A binder at this site on the GxxExxY protein from the Parcubacteria group has to cover nonpolar helical surface while accommodating the charged and polar side chains mixed in with it. Burying the carbon is generally favorable, but any lysine, glutamate or asparagine that loses its water needs a new partner.

The target sequence was: MTIYTKKGEQILYEKESYVLRGLFMKIYNEIGPGIKESVYVKALIQEFKENNILFENEKNIKIIRKGEVIGKFRVDFLVYNKIIIEIKALEFLPAVSQRQLQTYLSGSVYRLGFLVNFGGNKLEIIRKINDKAKRLALL

The starting binder was this nanobody: QVQLQESGGGLVQAGGSLRLSCKASGIIFSRVWMTWYRQAPGKERELVALITSGGYAVTVDSVKGRFTISRDNVQNTVYLEMNNLKPEDTAVYYCNAKDYRRDEDYWGQGTQVTVSS

Structure prediction before any mutation:
């Protein structure tokens, strides 16, 4: 059975997104802003391991054009071989970071990415979707 | 094969409590995520609560503080404790199991919860 939005669209990876957002918020509430990005990355690894969440850290993602690999980029996490996660610890999250995540997704087979900034006065979670990858991800 | 059997639904007055159970058979229970969904008449089925194979529990905002999900890996059962029930909680509640290694979803037949004012 498929779950849809009010607009009739399927909610992409709804369960995984709830868990991930919950873990991001848990880490933010426990640690707070003002420390190195690597600390938040390591805390998230602890949470993934404790909760039996399948993940890869510092994963190289292939850029595909016309069916061929033409390059790579590295992301902080790939979760369930489906969801890309980029972590930041900046006081202010620059707009270029969002465009970069969108560009990475658009060049990949992955449909969903999160850009998560732990460094601000509130936790900021930016969600990006790659509609072009829908067909490839379903195969 | 795989079977999910919900129980514990019924009629309850607003402010009351119910405990739903979902017993699973034919799966490796310790490997699956267990989820409760609900569907009210005329509405789309919506997520209520989930618990990962590792025991991490999440509830949606509309039921946070009122509903608690838990699992018993010895009894192969997931529970939904529902407290301070409201008429808007009236729905058929469905149990779902997801095995991410096999990419398989399983559904129960549902149990009716009706909350009267």
């Amino acid at each position: 059975m498929t779950i849809y939005t009010k607009k009739g669209e399927q909610i992409l990876y709804e369960k995984e997104s709830y868990v991930l957002r919950g873990l991001f918020m848990k880490i933010y509430n426990e640690i707070g802003p003002g420390i190195k990005e690597s600390v938040y990355v390591k805390a998230l690894i602890q949470e993934f391991k404790e909760n039996n969440i399948l993940f890869e850290n510092e994963k190289n993602i292939k850029i595909i054009r016309k069916g061929e690999v033409i390059g790579k980029f590295r992301v902080d996490f790939l979760v369930y071989n489906k969801i890309i996660i980029e972590i930041k610890a900046l006081e202010f999250l620059p707009a270029v970071s969002q465009r970069q995540l969108q560009t990475y997704l658009s060049g990949s087979v992955y449909r969903l990415g999160f850009l998560v900034n732990f460094g601000g006065n509130k936790l900021e979670i930016i969600r990006k979707i790659n509609d072009k990858a829908k067909r490839l991800a379903l195969l | 094969q795989v079977q999910l059997q919900e129980s514990g639904g019924g009629l309850v007055q607003a402010g009351g409590s119910l405990r739903l159970s979902c017993k699973a058979s034919g799966i490796i229970f310790s490997r699956v995520w267990m989820t409760w969904y609900r569907q009210a008449p005329g509405k789309e089925r919506e997520l209520v609560a989930l618990i990962t194979s590792g025991g991490y529990a999440v509830t949606v905002d509309s039921v946070k503080g009122r509903f608690t999900i838990s699992r018993d890996n010895v009894q192969n059962t997931v529970y939904l404790e529902m407290n301070n029930l409201k008429p808007e909680d009236t729905a058929v509640y469905y149990c779902n199991a997801k095995d991410y290694r096999r990419d398989e979803d399983y559904w129960g037949q549902g149990t009716q919860v009706t909350v009267s004012s």

All structures and binding effects were computed, and none was measured. Numbering runs sequentially along each chain, without an antibody scheme.

In the starting model, the binder's W33 in CDR1 lay against target K15, E16, V19 and Y80. CDR2 ran along the helix bearing target Y18, V19 and L23, while CDR3 made polar contacts with target K15 and E16. Each round applied one or two swaps to the reference, meaning the best design so far.

Round 1 made G54→W, and the predicted hold on the target loosened sharply. This CDR2 glycine had only grazed target E50, N51 and N52. Tryptophan hydrogen-bonded to target N51 and reached I53, but the binder shifted, losing contacts with target V19 and L23. The ring probably found room at the expense of the existing packing.

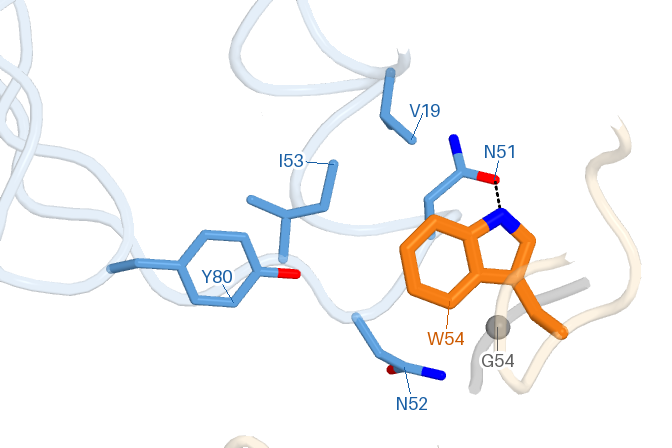
G54→W near target V19, N51, N52, I53 and Y80, with the old side chain gray, the new one orange and target residues blue. Each close-up shows one of several predicted models, with close polar atoms joined by dashes; some don't hold up in repeat predictions, and the text doesn't count them.

Round 2, L50→I, was flagged as a predicted affinity gain. Leucine in CDR2 had touched target K15 and V19, and isoleucine kept both while adding Y18. The binder's L47 and K98 also settled against target K15. Moving the branch point apparently fitted the same nonpolar volume more closely to the helix, and this became the reference.

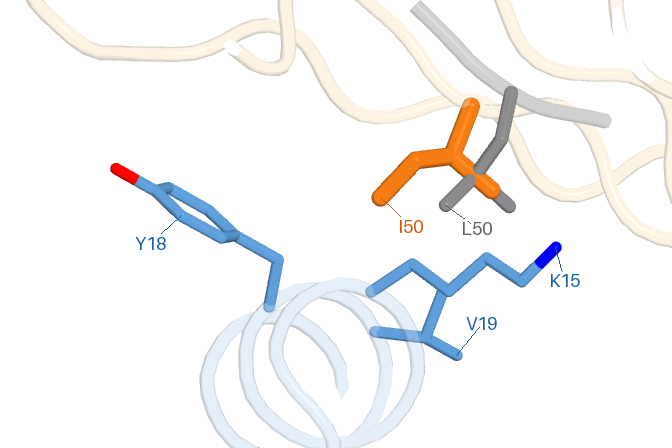
L50→I beside target K15, Y18 and V19.

When it came to T52→E/G55→L in round 3, predicted binding got far worse. In CDR2, T52 had rested on target V19 and G55 had brushed target N51. The variant could not be placed reliably, so its contacts were unknown. Either a charge beside the valine or the loss of a flexible glycine could have been responsible.

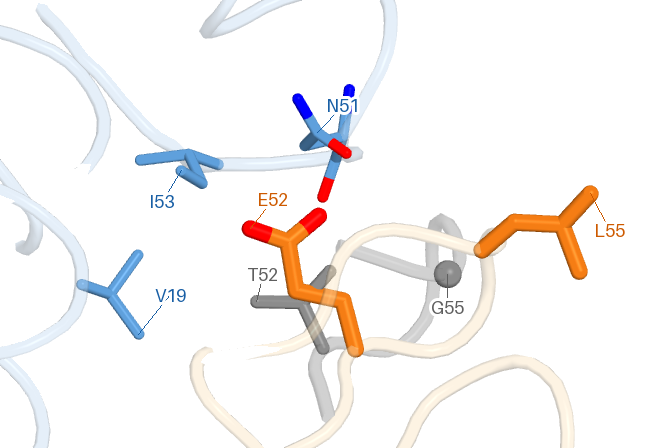
T52→E/G55→L laid onto the reference pose, with target V19, N51 and I53.

With S53→P/V58→L in round 4, the modelled grip weakened greatly. These CDR2 positions had met different patches, S53 lying lightly against target N51 and N52, and V58 covering target Y18 and V19. No dependable pose emerged. Proline may have distorted the loop, or leucine crowded the helix, but the pair could not be separated.

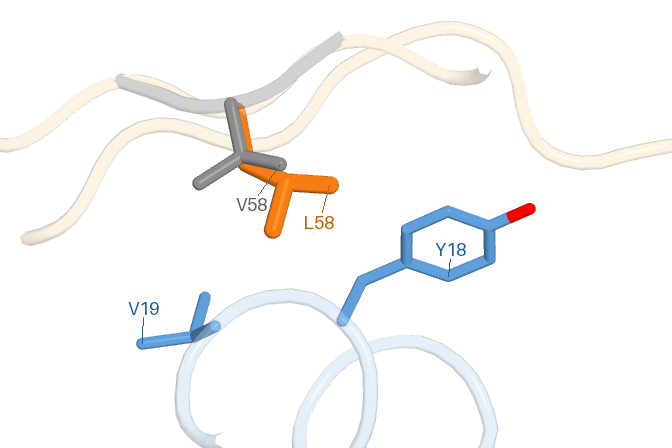
V58→L overlaid on the reference pose, with target Y18 and V19.

In round 5, I50→V/V58→Y registered as a large predicted affinity loss. Both binder residues had sat on target Y18 and V19, with I50 also reaching K15. Shrinking one while enlarging the other plausibly spoiled their shared nonpolar surface, although the complex was too uncertain to show how.

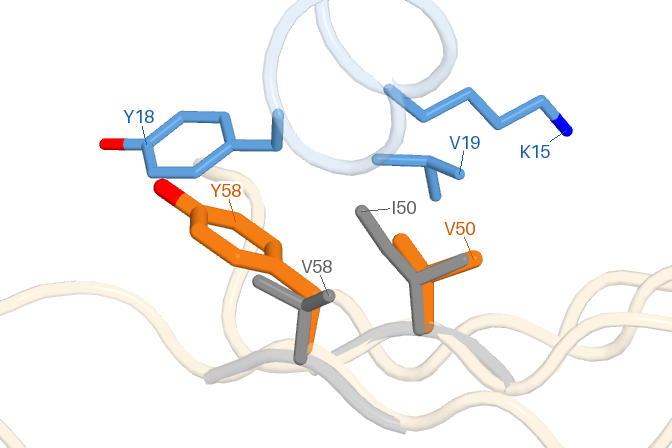
I50→V/V58→Y superposed on the reference pose, with target K15, Y18 and V19.

As for G54→T in round 6, computed binding fell steeply. The glycine's glancing approach to target E50, N51 and N52 gave way to an unresolved pose. Since a modest side chain had now fared badly along with a large one, this turn probably needed glycine's small size or backbone freedom.

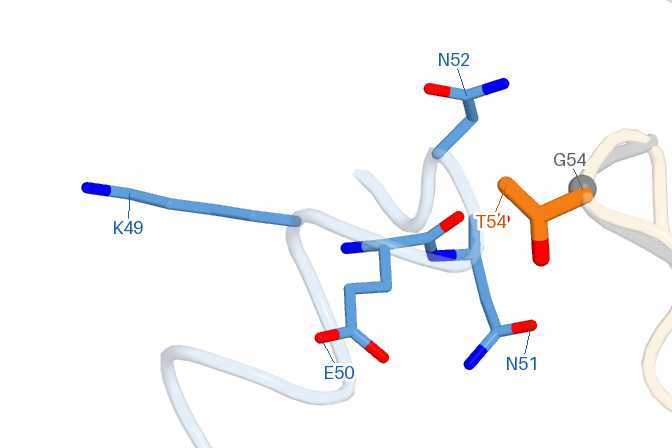
G54→T laid onto the reference pose, with target K49, E50, N51 and N52.

Round 7 brought K98→L, and the predicted hold became much looser. This CDR3 lysine had leaned on target K15 while sitting near the like charge of target K82. Leucine removed that charge but scarcely reached K15. The binder's W33 also traded its E16 contact and Y80 hydrogen bond for target N51 and I53, suggesting that the rearrangement outweighed any relief from repulsion.

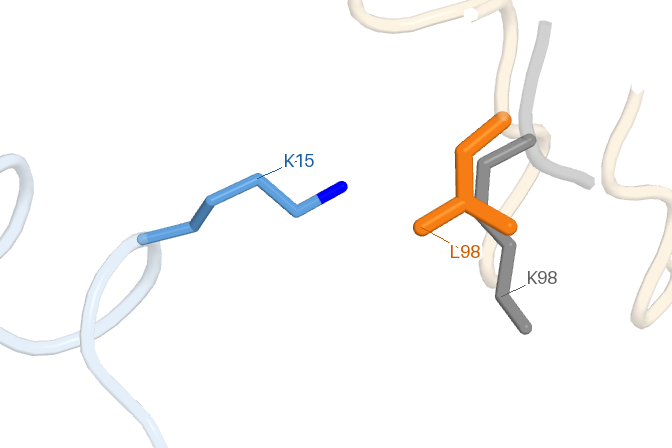
K98→L beside target K15.

Round 8, T35→I/Y100→T, was flagged for a large loss of predicted affinity. T35 in CDR1 had hardly met target K15, whereas Y100 in CDR3 had hydrogen-bonded to target E16 and lain against Y80. Losing the tyrosine was the more obvious suspect, but without a trustworthy pose or separate swaps, neither change could be blamed.

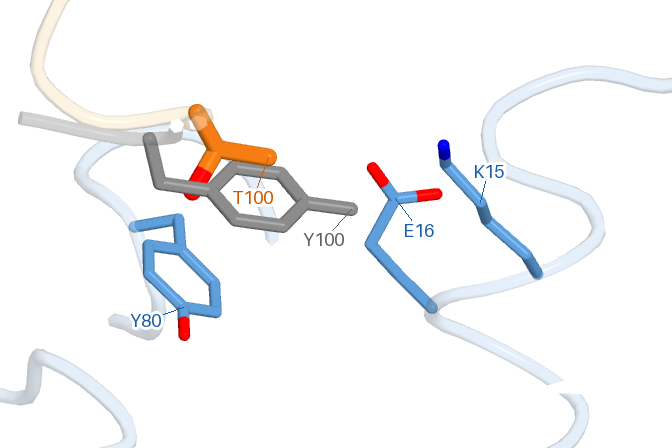
Y100→T overlaid on the reference pose, with target K15, E16 and Y80.

When it came to T35→W in round 9, modelled binding got worse. Tryptophan pressed against target K15, which threonine had only skimmed. That lysine, however, lost its hydrogen bond to binder N96, its salt bridge to binder D105 and its contact with binder K98. Covering a charge while displacing its partners seemed a poor exchange.

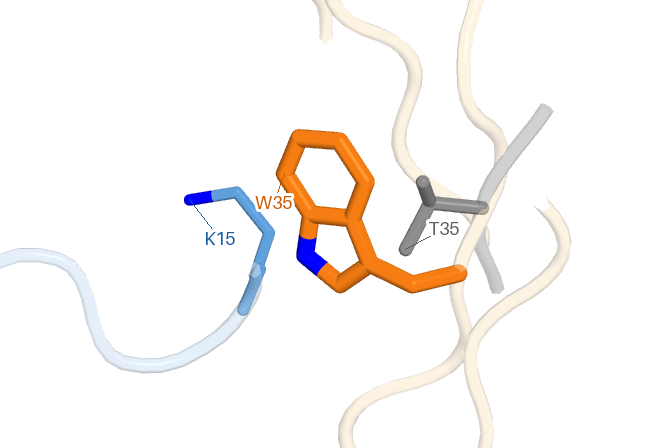
T35→W next to target K15.

With D105→Q in round 10, the predicted hold was essentially unchanged, and the swap was not kept. The CDR3 aspartate had formed a salt bridge with target K15, while glutamine made only marginal contact. That ion pair apparently contributed little on balance, perhaps because water competed well for it.

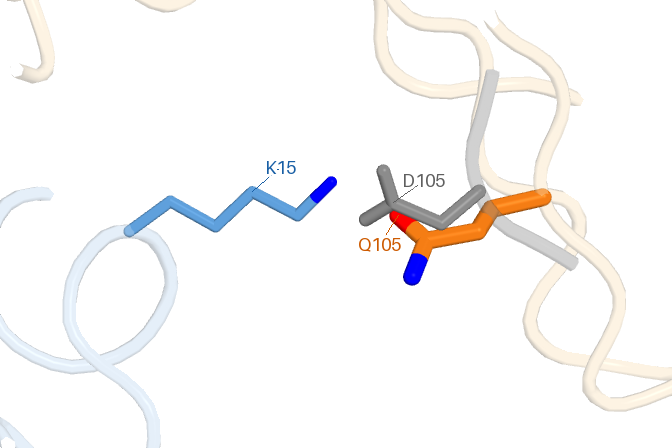
D105→Q alongside target K15.

In round 11, N96→D/Y100→D came out as a large computed affinity loss. In CDR3, N96 had hydrogen-bonded to target K15, and Y100 had engaged target E16 and Y80. The variant had no convincing placement. An aspartate at 96 might have suited the lysine, but one at 100 removed a ring and could have repelled the glutamate. Their individual effects remained unknown.

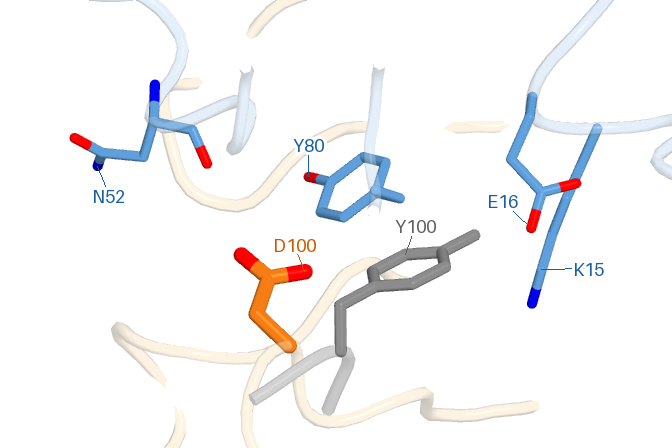
Y100→D superposed on the reference pose, with target K15, E16, N52 and Y80.

As for W33→E in round 12, predicted binding got better. Tryptophan's broad packing and its hydrogen bond to target Y80 were replaced by a salt bridge to target K15. CDR2 adjusted too: T52 hydrogen-bonded to target N51 and S53 to that residue's backbone, while binder Y56 and V58 came off target V19. Pairing the lysine and letting CDR2 settle may both have helped. This design, carrying I50 and E33, became the reference.

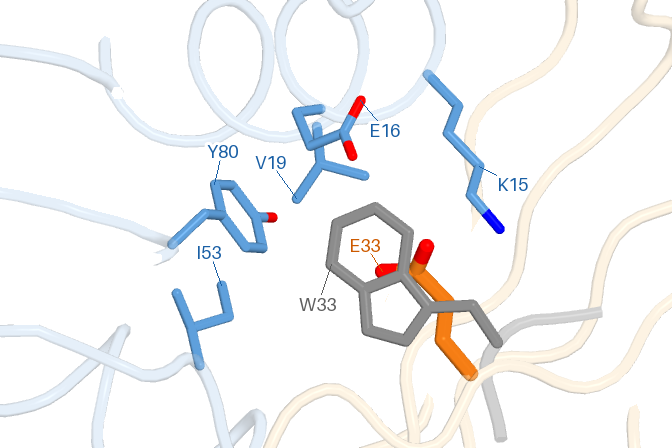
W33→E among target K15, E16, V19, I53 and Y80.

Round 13 made T52→H, and the modelled hold slackened greatly. Threonine had touched target V19 while hydrogen-bonding to N51. Histidine kept V19 but turned to target I53 and Y80, hydrogen-bonding to the latter. The bonds from binder S53 to target N51 and from binder R101 to target N52 also disappeared, so the ring probably disrupted the polar network around it.

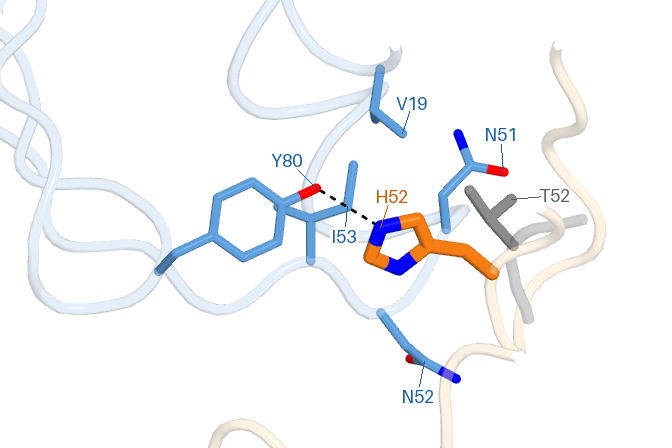
T52→H with target V19, N51, N52, I53 and Y80.

Round 14, T52→I, was flagged as a steep drop in predicted affinity. Isoleucine still touched target V19 and N51 and added I53, but it had no hydroxyl for N51. New hydrogen bonds from the binder's S30 backbone to target N52, and from its E33 to target Y80, did not compensate. Together with histidine, this suggested that the position needed something small and polar.

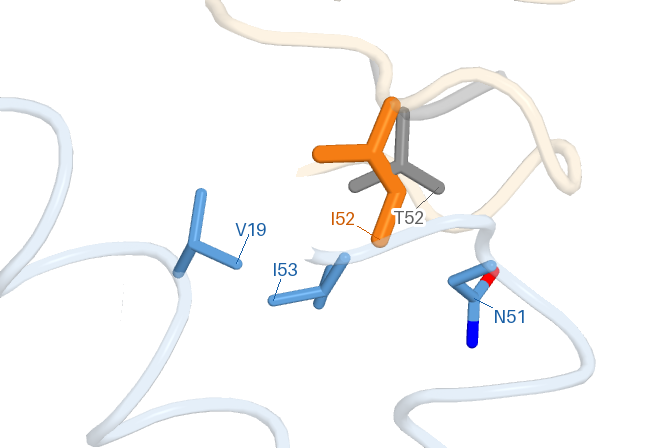
T52→I beside target V19, N51 and I53.

When it came to Y56→W in round 15, computed binding worsened. Both rings at this CDR2 position lay over target G22, L23 and K26. Tyrosine's hydrogen bond to the G22 backbone went, and one from the binder's backbone to target N51 appeared. These contacts did not readily explain the loss, though the larger ring may have fitted less comfortably.

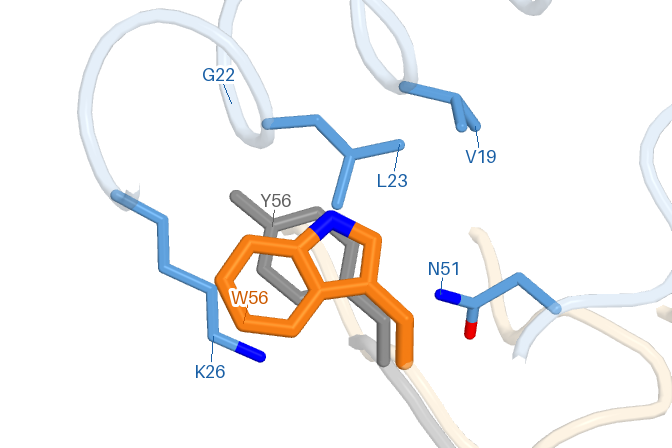
Y56→W with target V19, G22, L23, K26 and N51.

With T59→V in round 16, the predicted grip stayed about the same, and the reference stood. Either side chain at this CDR2 position only skirted target Y18, so the hydroxyl seemed dispensable. Elsewhere, binder Y100 and R101 gained contact with target L54, while R101 lost its hydrogen bond to target N52.

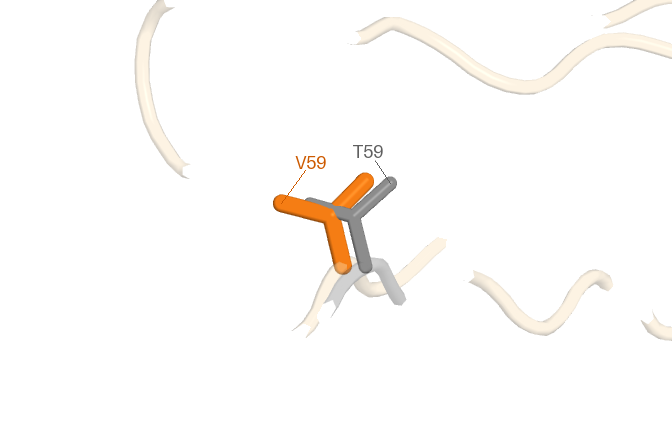
T59→V, with no target residue close enough to be drawn.

In round 17, T52→Y/S53→T registered as a large predicted affinity loss. Both original CDR2 residues had hydrogen-bonded to target N51, and the variant could not be docked with any certainty. A bulky tyrosine at 52 fitted the pattern of earlier losses there, although the swap at 53 may have contributed.

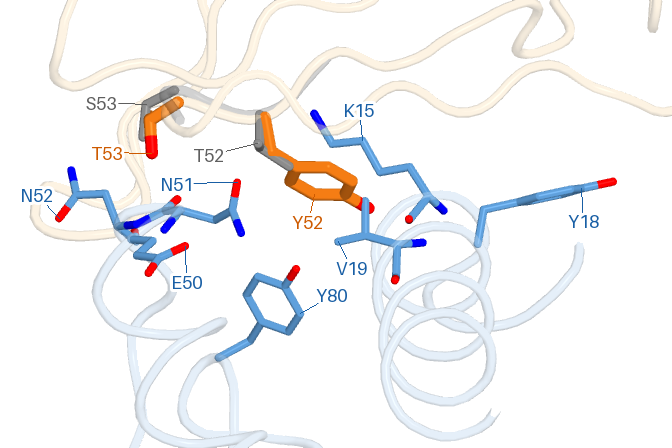
T52→Y/S53→T laid onto the reference pose, with target K15, Y18, V19, E50, N51, N52 and Y80.

As for Y56→F/T59→S in round 18, modelled binding improved, and both swaps entered the reference. Phenylalanine stayed on target G22, L23 and K26 without tyrosine's hydrogen bond, while serine, like threonine, only brushed target Y18. Binder Y100 and R101 gained target L54, but that had also happened in round 16 without net benefit. The tyrosine hydroxyl may have cost more to desolvate than it returned, though neither swap was tested alone.

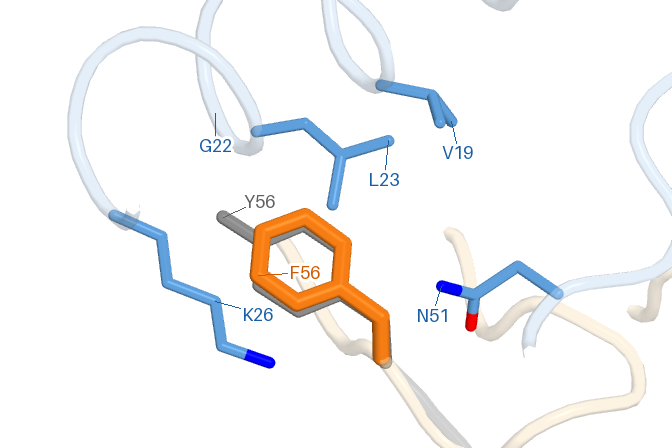
Y56→F near target V19, G22, L23, K26 and N51.

The best design overall carried W33→E/L50→I/Y56→F/T59→S. It had a confidently modelled interface and was predicted to bind far better than the starting nanobody.

Its sequence was: QVQLQESGGGLVQAGGSLRLSCKASGIIFSRVEMTWYRQAPGKERELVAIITSGGFAVSVDSVKGRFTISRDNVQNTVYLEMNNLKPEDTAVYYCNAKDYRRDEDYWGQGTQVTVSS

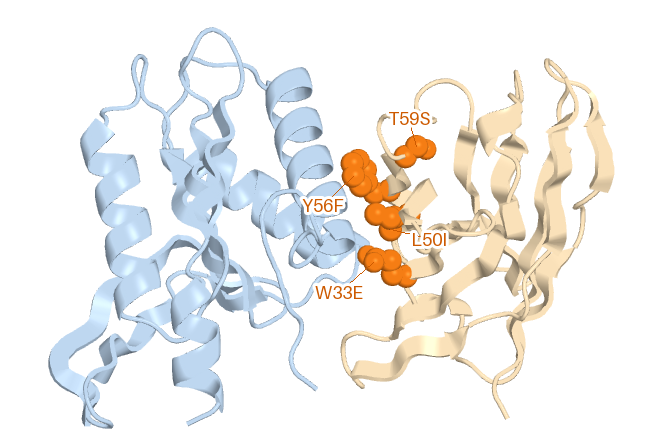
The final complex, with the target pale blue, the binder pale orange and side chains that differ from the start as orange spheres.

The predictions favored a binder that covered the target's helix with moderately sized nonpolar groups: isoleucine at 50 against K15 and V19, binder L47, V58 and V60 around Y18, and a single aromatic ring at 56 over G22, L23 and K26. Around that patch they favored well-placed polar partners, with binder E33 and N96 meeting target K15, and the small T52 and S53 meeting target N51. Binder Y100 spanned target E16, L54 and Y80 and looked worth keeping, though it was only ever replaced in paired swaps.

They disfavored larger side chains at binder position 52, replacement of G54, leucine in place of K98, and tryptophan at 35 or 56, while tolerating modest changes at 59 and 105. Extra contact alone was a poor guide to predicted affinity, especially when it cost target K15 or N51 their polar partners.